# Reviewing a minibinder against a Planctomycetales glyoxalase

The binder covers a patch of this Planctomycetales glyoxalase made of exposed strands bordered by short helices and loops. Aromatic and aliphatic side chains lie on the strands, with charged and polar groups around them.

Target sequence: MTETNLRVADIRPFIGAKHFDTSRDFYVALGWRVTYDSGDLRVLELAGHRFYLQNYFNKEWCNNTMLHVAVDDVEAWYEHVTKAFADNALARVARISTRIKDEGYARVFHVWDPSGVLIHFAQFANS

Starting binder sequence: SEIFLKLFELIDDDATLEELEAFVDNSSLDEEEKSLLRRFASEAVNMSAETKAFYLRNYGSMDKEDALQAIEFFIQ

Folding the sequences together gives this model.
């Protein structure tokens, strides 16, 4: 019996950038790696998960874009991101929420990337 | 916060610029915060219905400091 091959190697959202190099540097400072780099497109990877950073900006698109980063230890991530902000002066172009909040389903803090993309760092209540 | 939840509700209900400015002016926010929100209000009246609903859903329950940070990006 021949199996139909529907294997998916990856699913990658495209994320815009107001300033292409500033966004790259922001994600690298938080721990992403660049695994492909061109003038118009980069692949950013964290823990085997990938997205495309695109050298294209639309304010409304970025302000309506969210990433959800489910983590095992949200306190450790909050400390990590806070340190990265301090070490790399990221508050000049990005923002981090003032505290971790318990939203019932998860304990969450928020980060705005340099283009206005909202990143949730969340530890699910049953994790 | 109560202030930001109401602000985003007014926006989603298609409040006029004058109504948004009156709400902001009558709030307990300081003058720097009010100035930021007046700038936001002038953009918000022109947002799509989808964006207004998205902002209410995702930012309406944030505390004051986080909502202000988001608004800086909304008016960038």

The 76-residue binder meets this patch mainly through helices 4 and 5 and the loop between them. All structures and outcomes here are predictions, with no measured affinities behind them. Each step is compared with the baseline, the best design up to that point.

## 1. Q to D at position 69

Binder Q69, in helix 5, rests against target R95. With D, the design is expected to be a weaker binder, and the baseline stays. No reliable pose emerges. An acid beside arginine looks attractive, but aspartate may be too short to keep the packing, and it suits helices poorly.

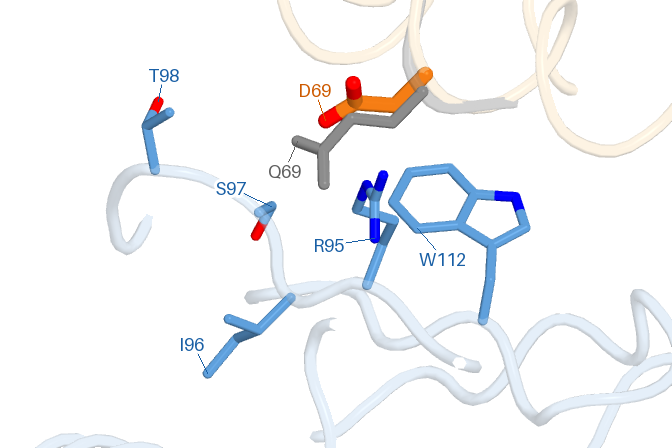
Q to D at position 69 near target R95 and W112, with the old side chain gray, the new one orange and target residues blue. Throughout, dashed lines are the polar contacts of just the one model drawn; the text goes by what most predictions agree on, which may be fewer bonds.

## 2. D to A at position 66

Binder D66, in helix 5, touches target S97 and hydrogen-bonds to the backbone of T98. Predicted binding is weaker with A, which is dropped. The model cannot place this variant with confidence; a methyl group cannot accept that hydrogen bond, a plausible cause.

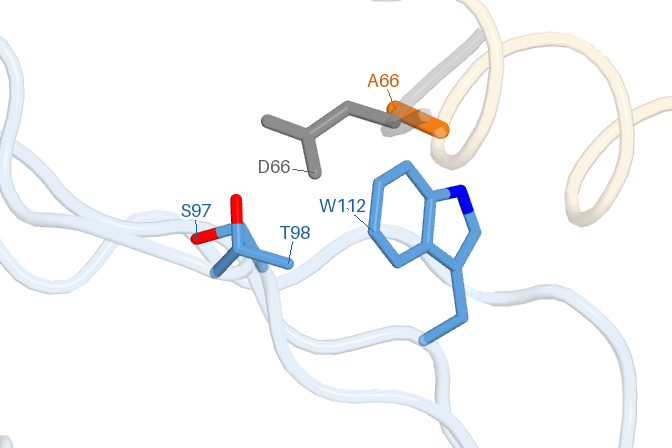
D to A at position 66 beside target S97, T98 and W112.

## 3. A to Y at position 70

Binder A70, also in helix 5, sits against target W112. The substitution makes the design far less likely to bind, by the model, so A stays. The pose becomes uncertain, perhaps because a gap that fits a methyl group has no room for a ring.

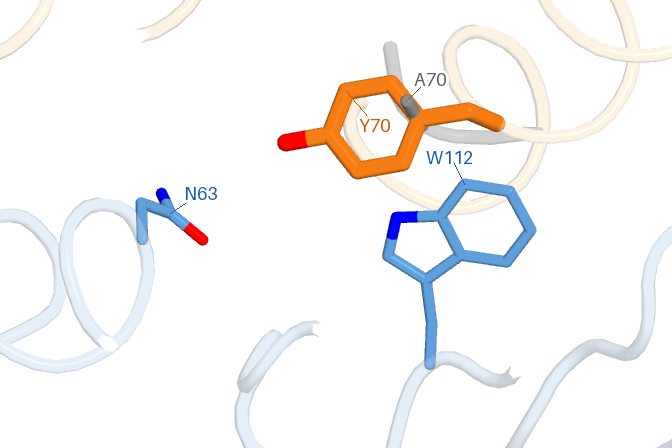
A to Y at position 70 near target N63 and W112.

## 4. F to L at position 54

In helix 4, binder F54 lies against target N64 and M66. The modelled interface deteriorates, and L is set aside. Without a dependable pose, the reason is tentative: leucine keeps the hydrophobicity but may lack the ring's reach and flat face.

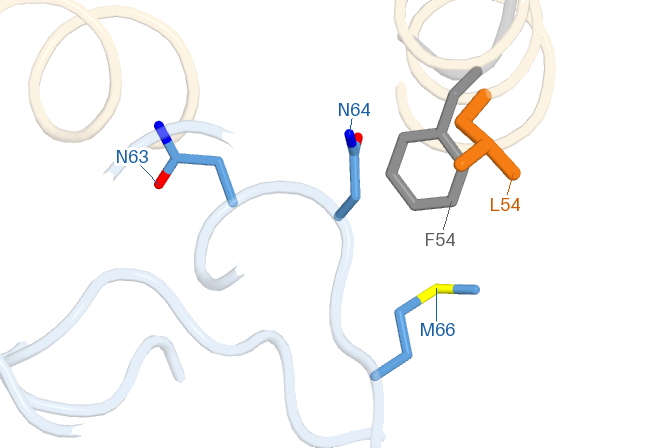
F to L at position 54 near target N63, N64 and M66.

## 5. Q to S at position 69 and F to Y at position 74

Binder Q69 touches target R95, while binder F74 contacts target N63 and makes a backbone hydrogen bond to K59. Predicted binding is stronger, and the pair enters the baseline.

S69 touches target W112 as well as R95. Y74 keeps the old contacts, packs against target K59 and hydrogen-bonds to E60. A closer fit around serine or the added hydroxyl on the ring could help, but neither substitution can be credited alone.

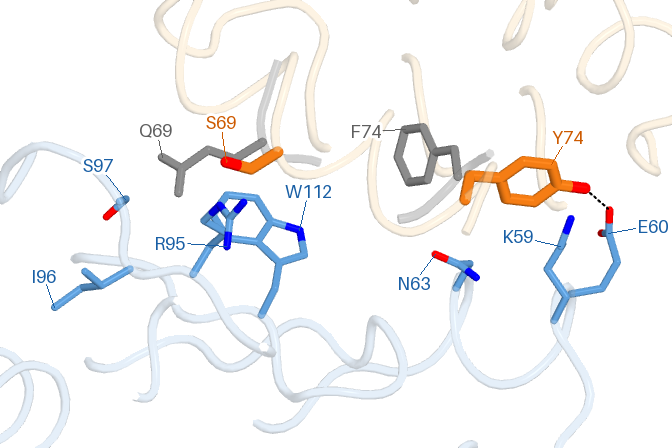
Q to S at position 69 and F to Y at position 74, with target K59, E60, N63, R95 and W112.

## 6. F to M at position 4

Binder F4, in helix 1, has no lasting contact with the target. The variant is expected to be a stronger binder and becomes the baseline.

M4 makes no lasting contact either. Elsewhere, binder Y55 and D66 gain packing with target N63 and T98 respectively, while binder F54 and N58 lose it with target N63 and L118. These shifts do not clearly explain the gain, which may come indirectly through the binder's fold.

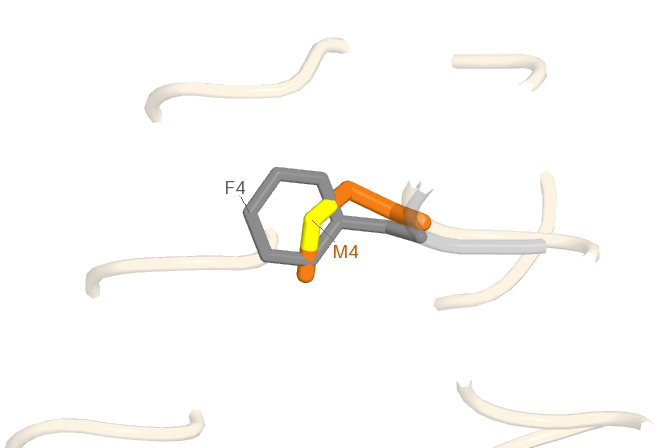
F to M at position 4, with no target residue close enough to draw.

## 7. S to N at position 61

Binder S61, in the loop before helix 5, makes a backbone hydrogen bond to target K101. Predicted binding is essentially unchanged, so the baseline keeps S. N61 makes the same bond, as one would expect of a main-chain contact.

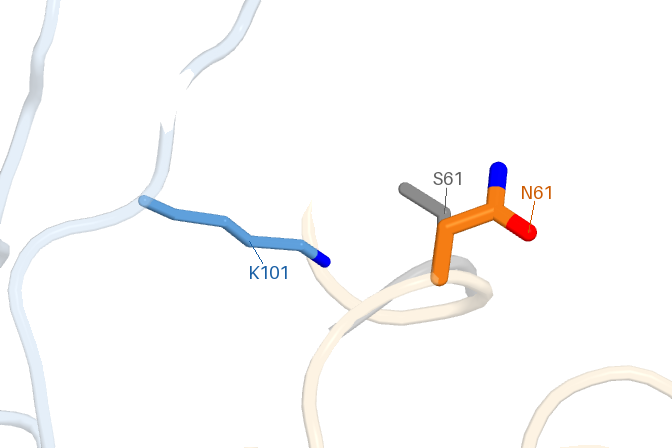
S to N at position 61 beside target K101.

## 8. F to K at position 73

Binder F73, in helix 5, spreads over target V93, A94, R95, W112, P114 and G116. The modelled interface improves, and K is carried forward.

K73 keeps this packing except at G116 and adds hydrogen bonds to the backbone of target V93 and P114. Its methylene chain probably supplies enough nonpolar surface while its amine reaches the carbonyls. Binder S48 gains a backbone bond to target E60, whereas binder Y74 loses its bond to that residue.

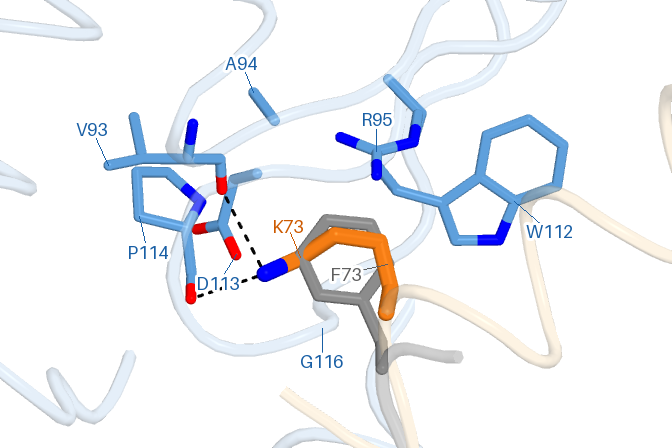
F to K at position 73 among target V93, A94, R95, W112 and P114.

## 9. T to H at position 51 and M to L at position 62

Binder T51, in helix 4, hydrogen-bonds to target E60 and N64; binder M62, in the loop, lies against target H110 and W112. Predicted binding is much weaker, and both substitutions are discarded. No trustworthy pose results. Histidine may be too bulky for threonine's bonds, or branched leucine may fit worse than flexible methionine; the effects cannot be separated.

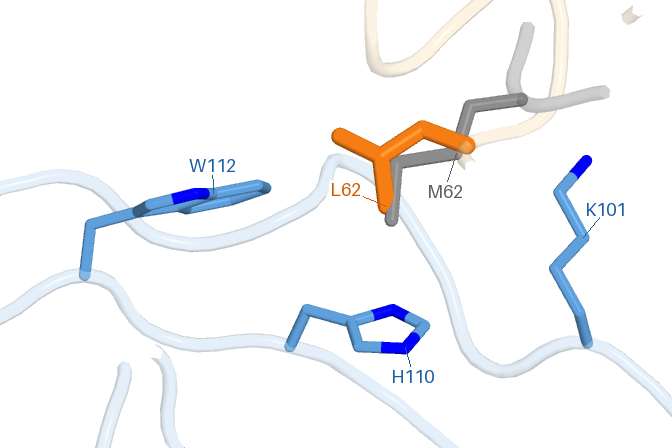
M to L at position 62 near target K101, H110 and W112.

## 10. E to Q at position 43 and E to Y at position 72

Binder E43, in helix 3, forms a salt bridge with target K59. Binder E72, in helix 5, forms one with target R95 and packs against it. By the model, this variant is far less likely to bind, and the baseline stands. Its placement is unresolved. Neutral side chains cannot make these salt bridges, a likely cost, though either substitution could dominate.

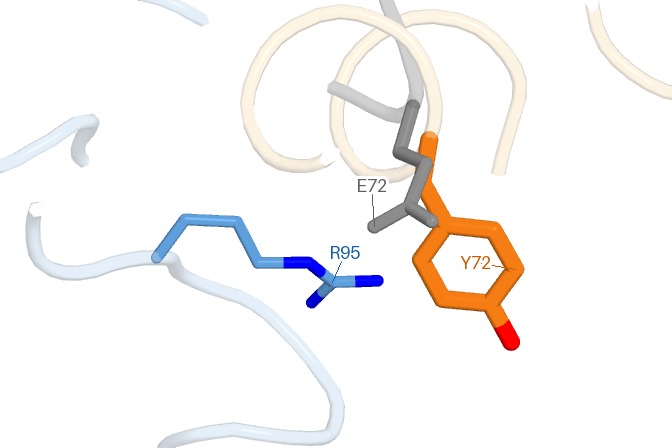
E to Y at position 72 beside target R95, with the variant laid onto the earlier design's pose.

## 11. M to G at position 62

Binder M62 covers target H110 and W112. With G, the design is expected to be a much weaker binder, so M remains. The model settles on no convincing pose. Glycine removes the side chain that covers those rings and may also loosen the loop.

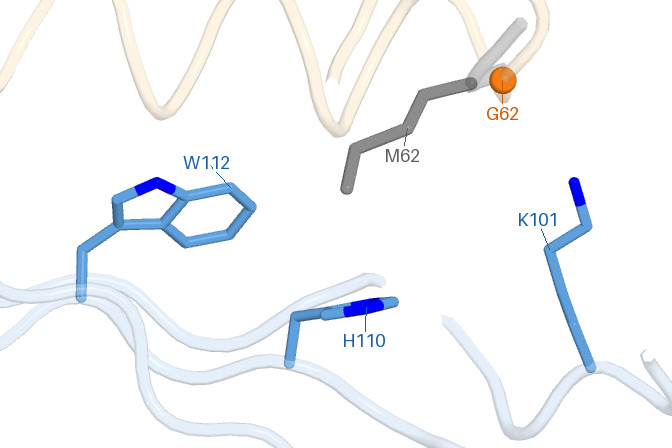
M to G at position 62 near target H110 and W112, with the variant overlaid on the earlier design's pose.

## 12. M to E at position 47

Binder M47, in the loop before helix 4, only grazes target E60. Predicted binding falls sharply, and E is not kept. There is no reliable pose to inspect, but repulsion from target E60 or lost packing within the binder could be responsible.

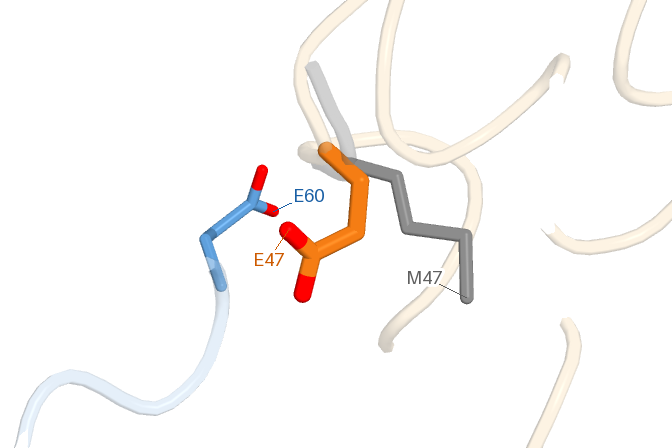
M to E at position 47 near target E60, with the variant placed on the earlier design's pose.

## 13. K to I at position 73

Binder K73 packs against target V93, A94, R95, W112 and P114, and bonds to the backbone of V93 and P114. With I, the design is more likely to bind, by the model, and becomes the baseline.

I73 touches only target A94, R95 and W112. Binder Q76 now packs against target V93 and bonds to its backbone, and binder N58 regains target L118. Lysine's bonds are thus dispensable; a compact hydrophobe may fit better than a ring while avoiding the cost of partly burying a charge.

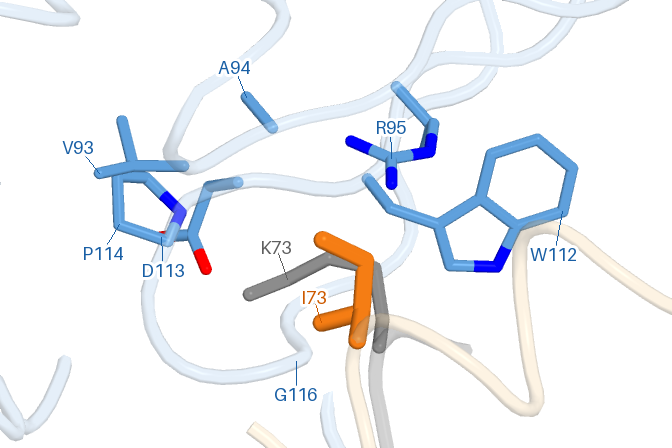
K to I at position 73 among target V93, A94, R95, W112 and P114.

## 14. Y to F at position 55 and Y to K at position 74

Binder Y55, in helix 4, hydrogen-bonds to target N63. Binder Y74 packs against target K59 and N63, with a backbone bond to K59. The modelled interface deteriorates badly, and both tyrosines stay.

F55, lacking the hydroxyl, has no steady target contact. K74 keeps the backbone bond and bonds to the backbone of target N63 and G116, but no longer packs against K59. The missing hydroxyl, the missing ring or a positive charge near target K59 could each contribute.

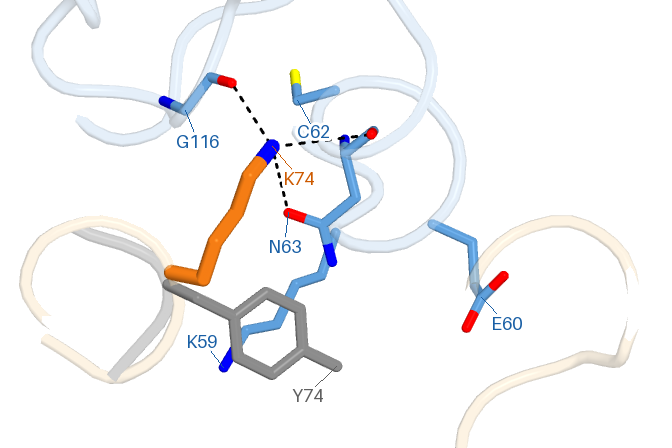
Y to K at position 74 near target K59, N63 and G116.

## 15. S to E at position 69

Binder S69 touches target R95 and W112. Predicted binding is far weaker with E, so the baseline keeps S.

E69 retains both contacts and even adds a salt bridge to target R95. However, binder S48 loses its backbone bond to target E60, and binder D66 and Q76 lose packing with target T98 and V93. Since D also fared worse here, a charge between binder D66 and E72 may be unfavorable, whatever its length.

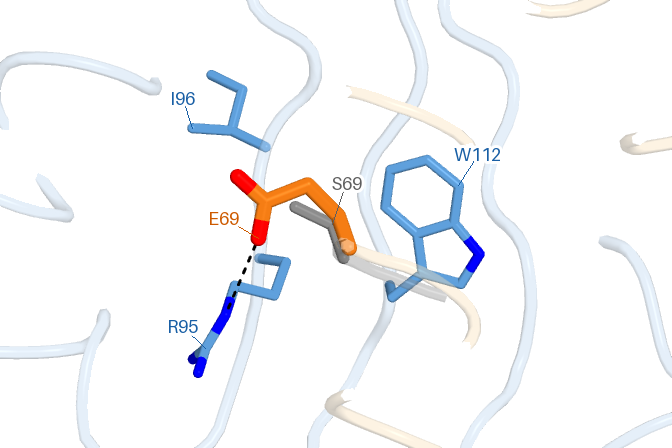
S to E at position 69 beside target R95, I96 and W112.

## 16. D to L at position 66

Binder D66 packs against target S97 and T98 and hydrogen-bonds to both the backbone and side chain of T98. The variant is expected to be a much weaker binder and is dropped.

L66 touches target S97 and W112 but makes no bonds to T98, and binder M62 loses its contact with W112. Nonpolar bulk seems a poor exchange for those bonds.

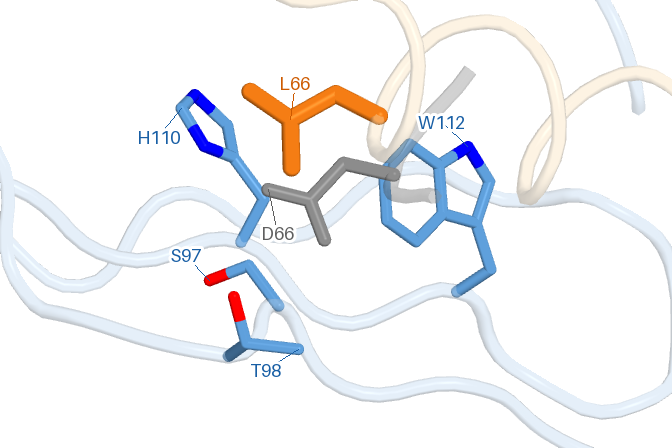
D to L at position 66 near target S97, T98 and W112.

## 17. Y to W at position 74

Binder Y74 lies against target K59 and N63, with its backbone bonded to K59. The model finds this variant about as likely to bind, and Y stays. W74 preserves these contacts and adds packing with target E60, which binder T51 loses. The site appears to accept either large aromatic.

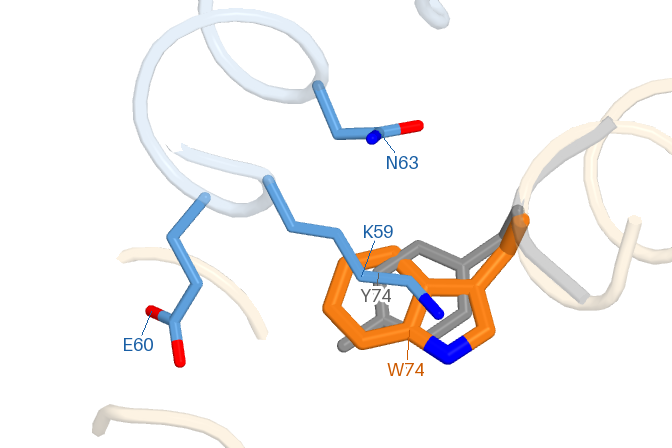
Y to W at position 74 beside target K59, E60 and N63.

## 18. I to A at position 73

Binder I73 packs against target A94, R95 and W112. The modelled interface deteriorates markedly, so I is retained. A73 reaches only W112, and binder Q76 loses its bond to the backbone of target P114. Alanine probably leaves empty a space that F, K and I all occupy.

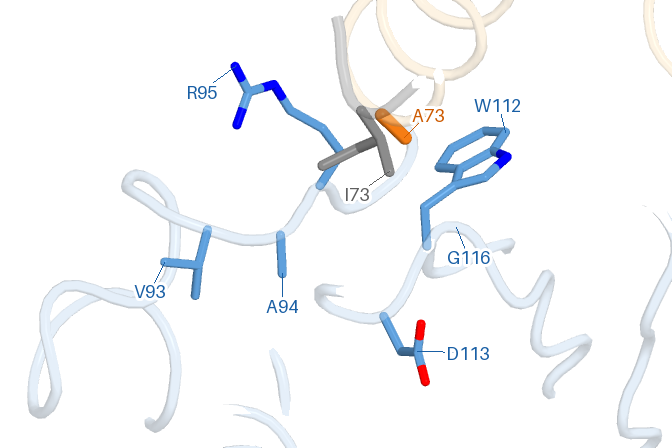
I to A at position 73 near target A94, R95 and W112.

## 19. D to Y at position 66

Binder D66 lies against target S97 and hydrogen-bonds to T98. Predicted binding is much weaker with Y, and the baseline holds.

Y66 turns to target H110 and W112, while binder M62 loses both, apparently displaced. A new bond from binder E65 to target T98 and a salt bridge from binder D63 to target K101 do not compensate. As with A and L, losing the carboxylate is the likely common cost.

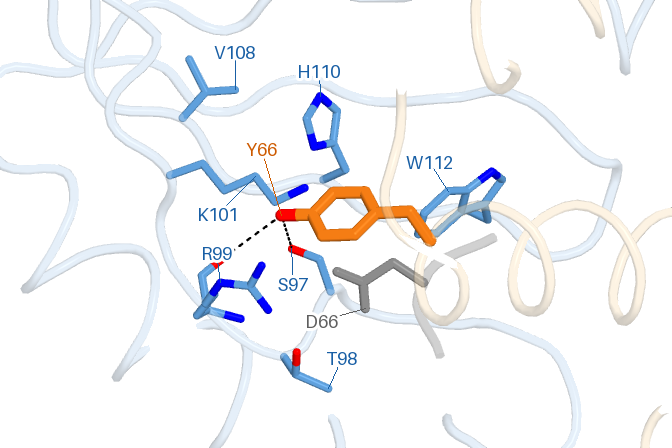
D to Y at position 66 near target S97, T98, H110 and W112.

## The resulting design

The best design comes from step 13. Relative to the start, it carries F to M at position 4, Q to S at position 69, F to I at position 73 and F to Y at position 74. It is expected to be a far stronger binder, and its interface is modelled with confidence.

Final binder sequence: SEIMLKLFELIDDDATLEELEAFVDNSSLDEEEKSLLRRFASEAVNMSAETKAFYLRNYGSMDKEDALSAIEIYIQ

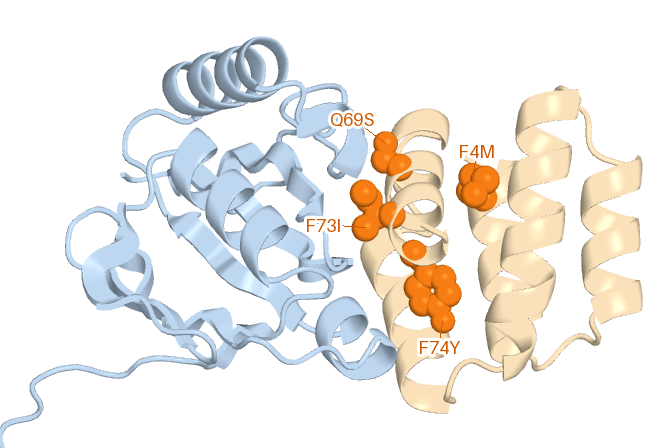
The final complex, with the target pale blue, the binder pale orange and side chains that differ from the start as orange spheres.

## What this target wants

The predictions favor a close fit around target W112, which binder Y59, M62, S69, A70 and I73 surround. Position 70 seems to need a small side chain, position 73 a medium-sized hydrophobe and position 62 a flexible nonpolar one such as methionine. They also favor aromatics at binder position 54, over target N64 and M66, and at position 74, against target K59 and N63, where Y and W perform alike.

Among polar contacts, the clearest preference is for binder D66 bonded to target T98. The best model also pairs binder E43, D63 and E72 with target K59, R99 and R95 respectively, and uses binder T51 and Y55 for hydrogen bonds to target E60, N64 and N63. These look worth preserving, although none was changed in isolation.

The predictions disfavor acids at binder positions 47 and 69, a large ring at 70, A, L or Y at 66, and cutting back the side chain at 62 or 73. A new salt bridge or hydrogen bond is not enough to improve predicted binding if the surrounding fit suffers.